# Exploring the interface between a minibinder and TerW

The surface of TerW covered by this binder is a patchwork of helices and loops. Tyrosine, leucine and methionine side chains offer nonpolar contacts, alongside polar groups and charges of both signs. The target comes from Enterobacteriaceae, and its partner is a helical minibinder of 91 residues.

Target sequence: MQLNTRQERVYTLANILGSGKPVSAQSITATLACSEPTLSRALKELRETYAAEIKYSKAGHSYQMVHSGLLDKKTLKRMSEALDLNSDLKTHDQGHGWYWIRI

Starting binder: MEELLRKLKAALKIEKDELKRMVLHQSIMMLQDFSDLVKDGNTENVNERNYKIVLKQAEKLRKAGYDDIAEEWEKVIIKMYKDFLKAVAAQ

Predicted structure:
Amino acid sequence: MQLNTRQERVYTLANILGSGKPVSAQSITATLACSEPTLSRALKELRETYAAEIKYSKAGHSYQMVHSGLLDKKTLKRMSEALDLNSDLKTHDQGHGWYWIRI
Amino acid sequence: MEELLRKLKAALKIEKDELKRMVLHQSIMMLQDFSDLVKDGNTENVNERNYKIVLKQAEKLRKAGYDDIAEEWEKVIIKMYKDFLKAVAAQ
């Protein structure tokens, strides 16, 4: 299954926050190569779809996942594996005609 | 649960609308995740709040035009959570 750019961003963000350590908004936007409004939309998906509780600290302008919700270790690994596969699919996209059935 | 997952994956293979594809992909990830949490007996992350969030995904599936899948989603999620609560109470 090939991920779109929005899904790649959400899965990457989940793995950035998955340690439970605070991470600055500046570090996150640099890693995701996105704007803060785009980061806000990705955070919204983690909260609303994956039930994560993500705290914002005004003092540090940072985000910290304080409760993982559905983002347990297995799910974070599954997301990381999907990202790796998606990178491989993009590398082989030319001339290979991949349609996915990884399921 | 296996049949529901199969239906979601089959729908994803033929769906061309990006937003609908995203809903199907989210649903596959949520279903696998919630199933794993339930099987692991994870009382911290399997609770009423999170259950309601997972159950509500059926609304997105209906809006995407997958009414039959949405109905099955509700039945599967309700049964998983009910069975989880019974298993926890038996401990």

All structures and binding outcomes here are computed, not measured. Each mutant is built on the best design so far, called the current lead, and compared with it.

## M30V

What happens when Met30, in the binder's second helix, becomes valine?

Prediction: M30V is predicted to improve binding greatly. Methionine rests against the target's Thr49, whereas valine meets Tyr50 and Leu70. Nearby, binder Asp33 leaves the target's Leu70 and negatively charged Asp72 and forms a salt bridge with Arg78. Better nonpolar packing and a more comfortable setting for the aspartate may both contribute. This mutant becomes the current lead.

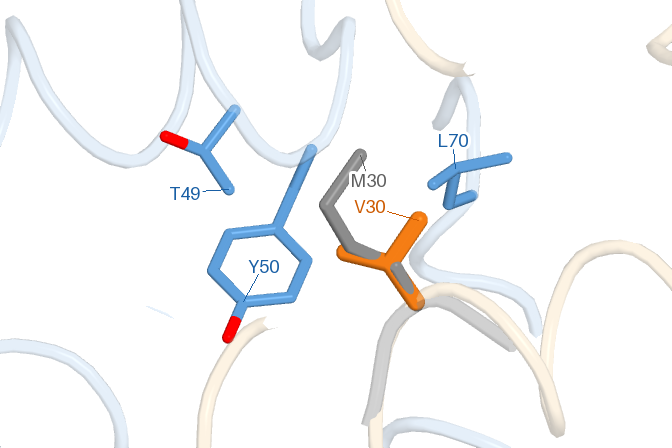
M30V beside target Thr49, Tyr50 and Leu70, with the old side chain in gray, the new one in orange and target residues in blue. Only one of the repeated predictions is pictured each time, with dashes for its possible hydrogen bonds; the text goes by what most predictions agree on, which may be fewer bonds.

## Q26R and D40E

How does helix 2 fare with arginine for Gln26 and glutamate for Asp40?

Prediction: The pair brings a large predicted loss. Gln26 hydrogen-bonds to target Glu45. Arginine makes that a salt bridge and touches Thr49, but also approaches the target's positive Arg6. Glu40, like the aspartate, pairs with target Lys74 close to Asp72. These mixed contacts do not clearly explain the loss, and neither change can be blamed alone. Both are dropped.

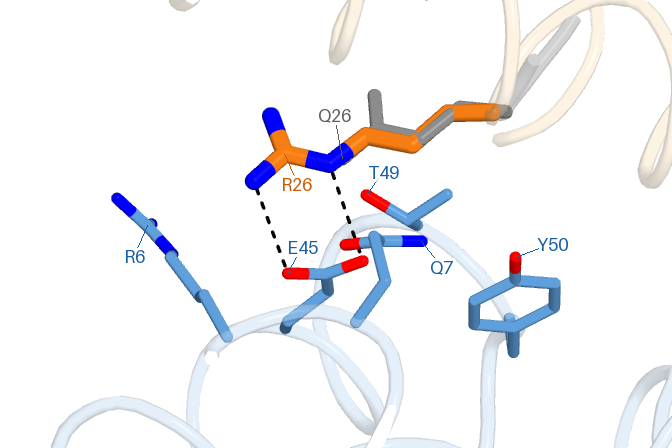
Q26R among target Arg6, Gln7, Glu45, Thr49 and Tyr50.

## E18Q

Does it matter if Glu18, early in binder helix 2, becomes glutamine?

Prediction: Computed binding is about the same. Either side chain only grazes target Asn4, so the charge seems to contribute little. The current lead keeps Glu18.

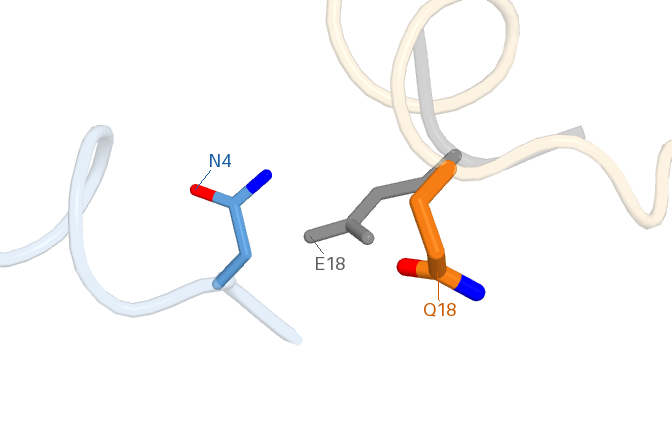
E18Q next to target Asn4.

## L12K and M29A

What if Leu12 in binder helix 1 becomes lysine, and Met29 in helix 2 becomes alanine?

Prediction: This mutant is strongly disfavored by the calculation. In the current lead, Met29 nestles among the target's Tyr11, Tyr50, Arg78 and Met79, while Leu12 brushes its Met1. The mutant cannot be placed reliably on TerW, so its contacts are unknown. Alanine probably leaves a gap where the long, flexible methionine sits, though the new charge at position 12 could also matter. Neither change is kept.

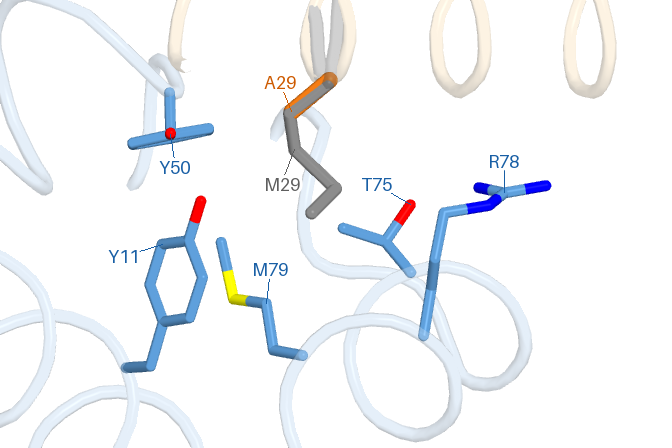
M29A, overlaid on the earlier design's pose, with target Tyr11, Tyr50, Thr75, Arg78 and Met79.

## I14L and D33A

What comes of leucine for Ile14 in helix 1, together with alanine for Asp33 in helix 2?

Prediction: The mutant far outperforms the current lead in silico. Alanine stays against target Thr75 but gives up the aspartate's hydrogen bond to it and the salt bridge to Arg78. Those bonds may not repay the cost of stripping water from a carboxylate. Neither residue at position 14 makes lasting contact with TerW, but an indirect effect is possible, so the credit belongs to the pair. Both join M30V in the current lead.

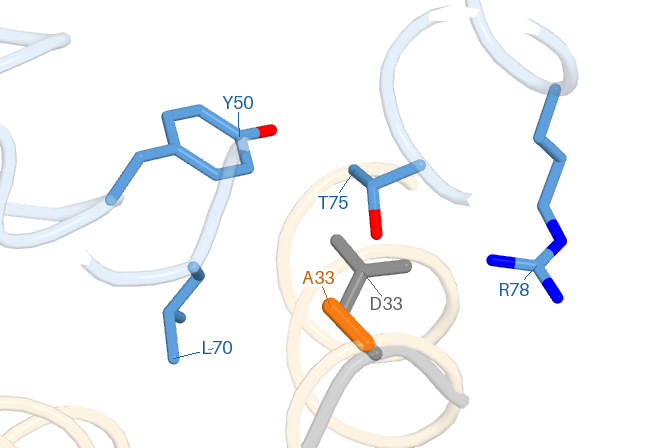
D33A with target Tyr50, Leu70, Thr75 and Arg78.

## E18L

How does leucine do in place of the binder's Glu18?

Prediction: The calculation shows no real preference. In the current lead, Glu18 now hydrogen-bonds to target Asn4. Leucine keeps the contact without the bond, suggesting that the bond is dispensable. Glu18 stays.

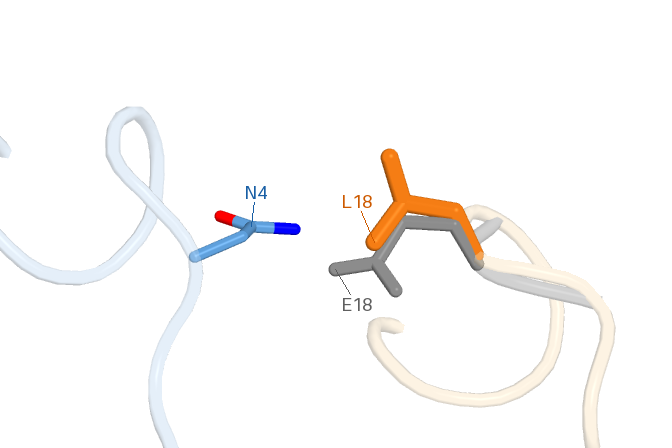
E18L alongside target Asn4.

## Q26I

What does isoleucine do in place of Gln26 in binder helix 2?

Prediction: Modelled binding hardly moves. The hydrogen bond to target Glu45 disappears, and isoleucine only skims Glu45, Thr49 and Tyr50. The interface apparently depends little on that bond, and the change is not adopted.

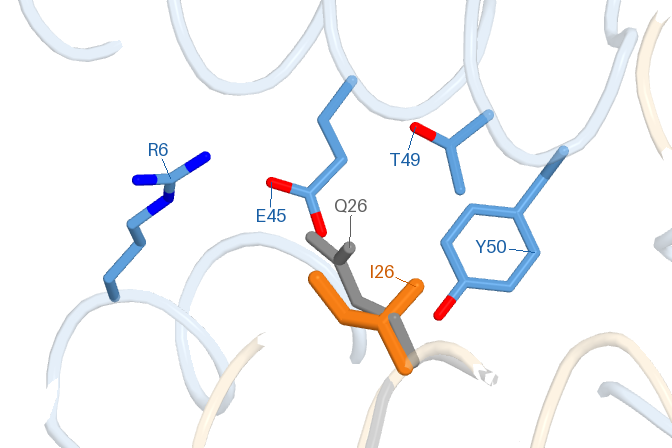
Q26I near target Arg6, Glu45, Thr49 and Tyr50.

## N50M

What if Asn50, in binder helix 3, becomes methionine?

Prediction: N50M ties with the current lead in silico. Asparagine touches target Ala51, and the longer, nonpolar methionine also reaches Gly69 and Leu70. Elsewhere the binder picks up contacts with target His67, while its Asn45 and Arg49 lose some packing. These shifts may cancel out. Asn50 is retained.

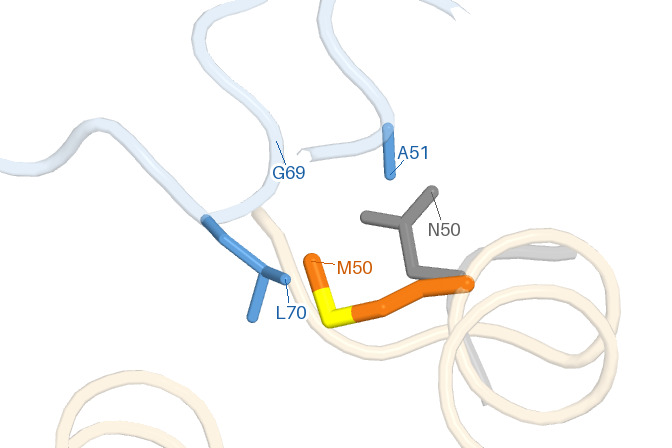
N50M with target Ala51, Gly69 and Leu70.

## Q32E

Does replacing Gln32 with glutamate in binder helix 2 make a difference?

Prediction: No appreciable change in binding is expected. Both residues lie against target Arg78, and glutamate adds a salt bridge to it. Competition from water may leave that pairing with little net value. The current lead stands.

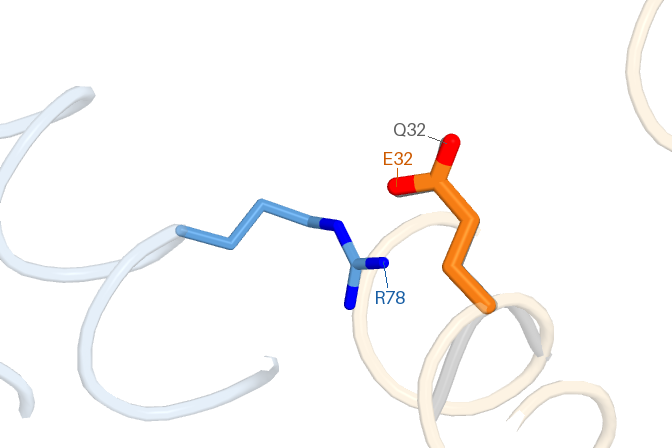
Q32E beside target Arg78.

## Q26E and D40N

What follows when the binder's Gln26 becomes glutamate and its Asp40 becomes asparagine?

Prediction: Together these helix 2 changes are neutral in the calculation. Glu26 touches target Thr49 but faces a like charge at Glu45, where glutamine has a hydrogen bond. Asn40 gives up both the attraction to target Lys74 and the repulsion from Asp72. Binder Asp36 takes over the Lys74 salt bridge, which may compensate. Neither change is carried forward.

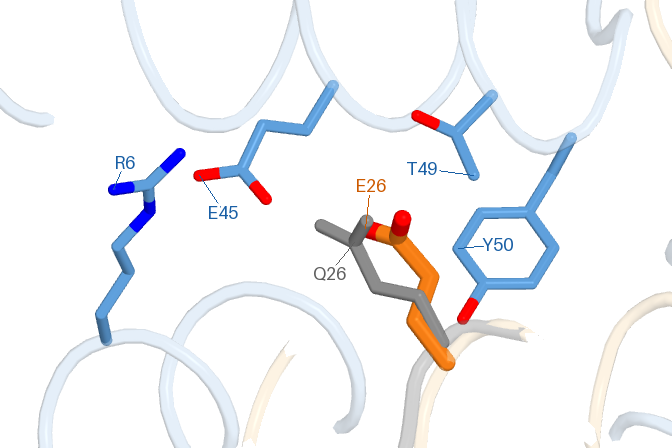
Q26E among target Arg6, Glu45, Thr49 and Tyr50.

## A33T and D36T

How does binder helix 2 respond to threonine in place of both Ala33 and Asp36?

Prediction: The combination is predicted to impair binding. Thr33 reaches target Leu70 and hydrogen-bonds to Thr75 and Arg78. Thr36 trades the aspartate's salt bridge with Arg78 for a hydrogen bond and loses touch with target Lys74. Binder Val30 also comes away from Leu70. The new hydrogen bonds plausibly fail to make up for the lost packing and charge pairing, although the two changes cannot be separated. Both are set aside.

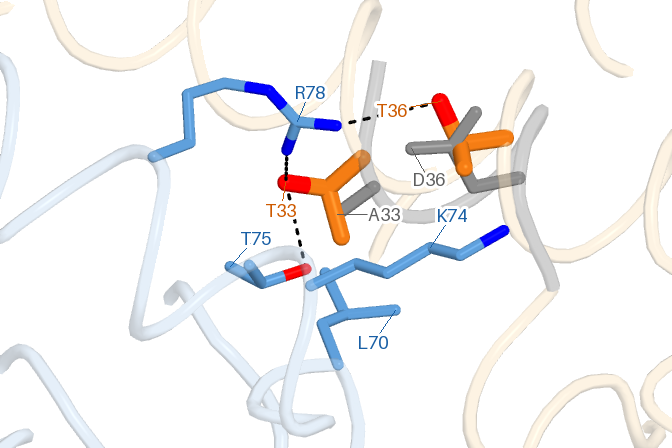
A33T and D36T with target Leu70, Lys74, Thr75 and Arg78.

## H25L

What is the effect of leucine in place of His25 in binder helix 2?

Prediction: Predicted binding holds steady. Both side chains sit against the target's Met1 and Gln7, so bulk may count for more here than histidine's polar ring. His25 remains.

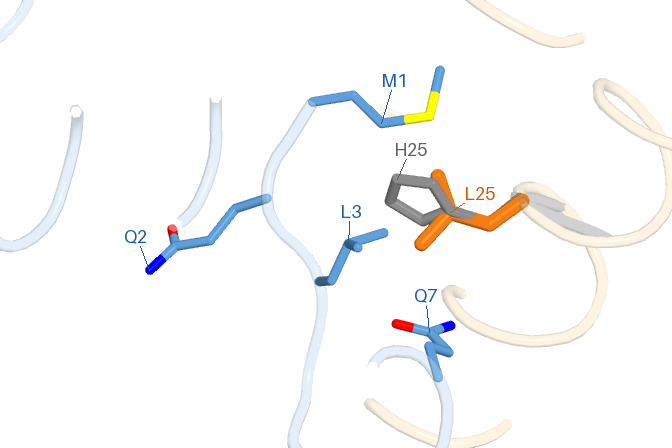
H25L near target Met1, Gln2, Leu3 and Gln7.

## M22N

What if Met22, on the same binder helix, becomes asparagine?

Prediction: The computed result is essentially unchanged. Methionine spans target Arg6 and Gln7, while the shorter asparagine reaches only Arg6. Binder His25 gains a hydrogen bond to Gln7, perhaps making up the difference. The current lead keeps Met22.

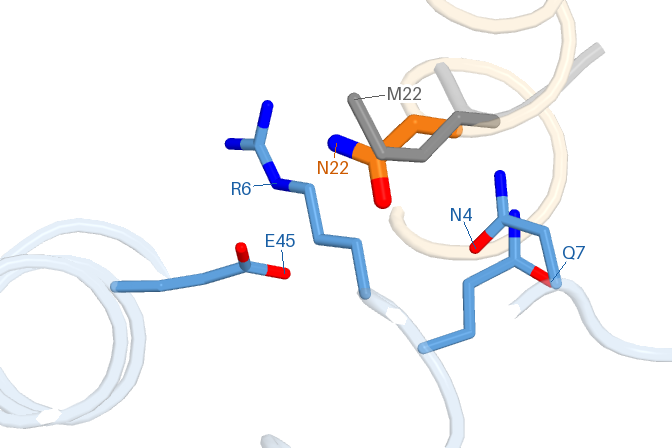
M22N with target Asn4, Arg6, Gln7 and Glu45.

## H25L and Q26K

How does H25L fare when its helix 2 neighbor Gln26 also becomes lysine?

Prediction: The pair roughly matches the current lead in silico. Leu25 keeps target Met1 but loses Gln7, which Lys26 now touches. Lysine replaces the hydrogen bond to target Glu45 with a salt bridge and lies near Arg6. Arginine has the same charge pattern in the Q26R and D40E mutant, so positive charge at position 26 is unlikely to explain that predicted loss by itself. Neither change is taken up.

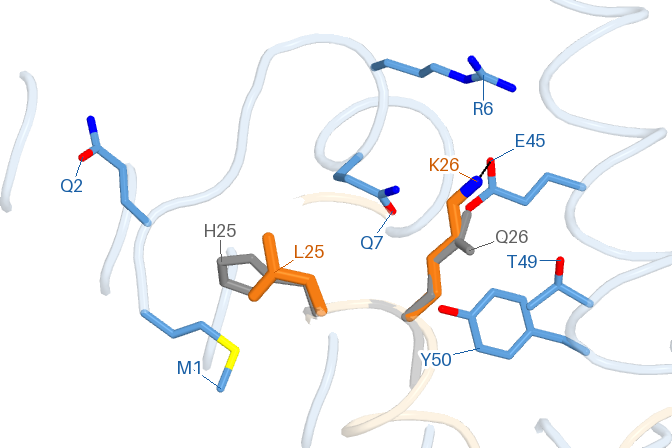
Q26K and H25L with target residues including Met1, Arg6, Gln7 and Glu45.

## I53L

What happens when Ile53 in binder helix 3 becomes its isomer, leucine?

Prediction: There is no clear predicted gain or loss. Isoleucine contacts target Thr49 and Ala51, and leucine keeps only Ala51. The Thr49 contact from this position therefore seems minor. Ile53 stays in place.

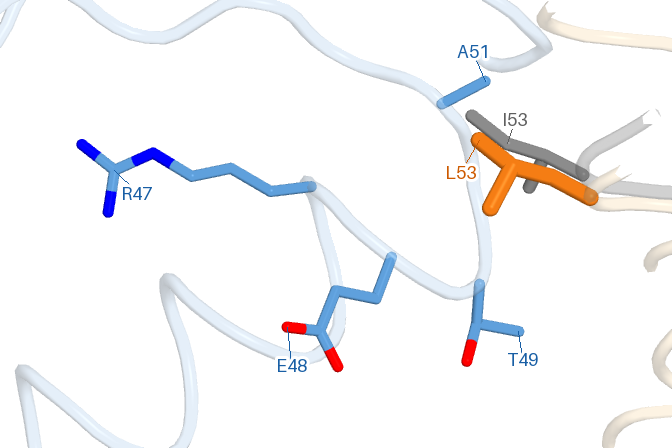
I53L beside target Arg47, Glu48, Thr49 and Ala51.

## V30Q and A33S

What do glutamine for Val30 and serine for Ala33 bring to binder helix 2?

Prediction: The calculation rates the mutant about level with the current lead. Gln30 preserves valine's contacts with target Tyr50 and Leu70 and hydrogen-bonds to the Thr49 backbone. Ser33 remains against target Thr75 and bonds to both it and the Leu70 backbone. Uncharged polar groups seem acceptable here when they find partners and the packing survives. The current lead is unchanged.

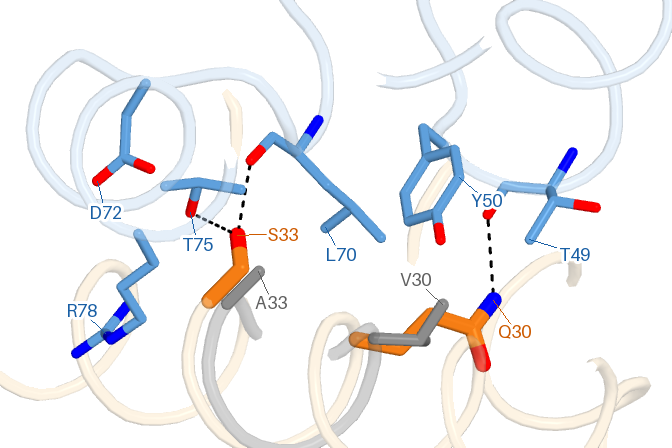
V30Q and A33S among target Thr49, Tyr50, Leu70, Asp72, Thr75 and Arg78.

## The final design: I14L, M30V and D33A

The best design of the series carries I14L, M30V and D33A. It is predicted to bind far better than the starting binder, and its interface is modelled with confidence.

Final sequence: MEELLRKLKAALKLEKDELKRMVLHQSIMVLQAFSDLVKDGNTENVNERNYKIVLKQAEKLRKAGYDDIAEEWEKVIIKMYKDFLKAVAAQ

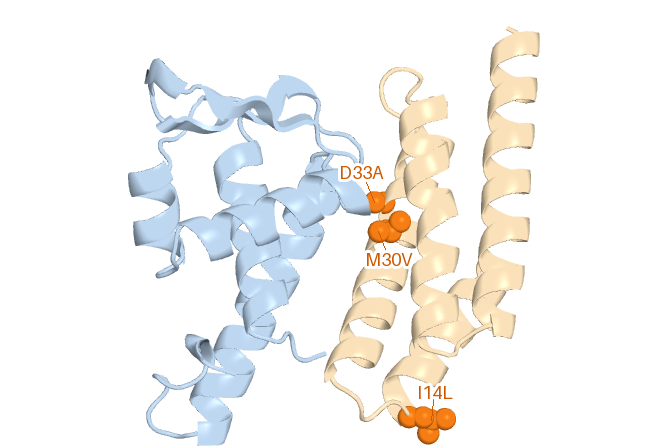
The whole final complex, with TerW in pale blue, the binder in pale orange and the side chains that differ from the start as orange spheres.

## What TerW wants from a binder

The predictions favor an interface carried largely by binder helix 2. Position 29 holds a long nonpolar side chain against the target's Tyr11, Tyr50, Arg78 and Met79. Position 30 does best when it reaches target Tyr50 and Leu70, as valine does. At position 33, the favored designs have a small, uncharged residue facing target Thr75: alanine, or serine when paired with Gln30. They also keep aspartate at position 36, near the target's Lys74 and Arg78.

Binder positions 18, 22, 25, 32, 50 and 53 tolerate the replacements tried, and position 26 accepts several. An extra salt bridge or hydrogen bond is no guarantee of a predicted gain. The calculations argue against methionine at position 30 and against three combinations: L12K with M29A, Q26R with D40E, and A33T with D36T.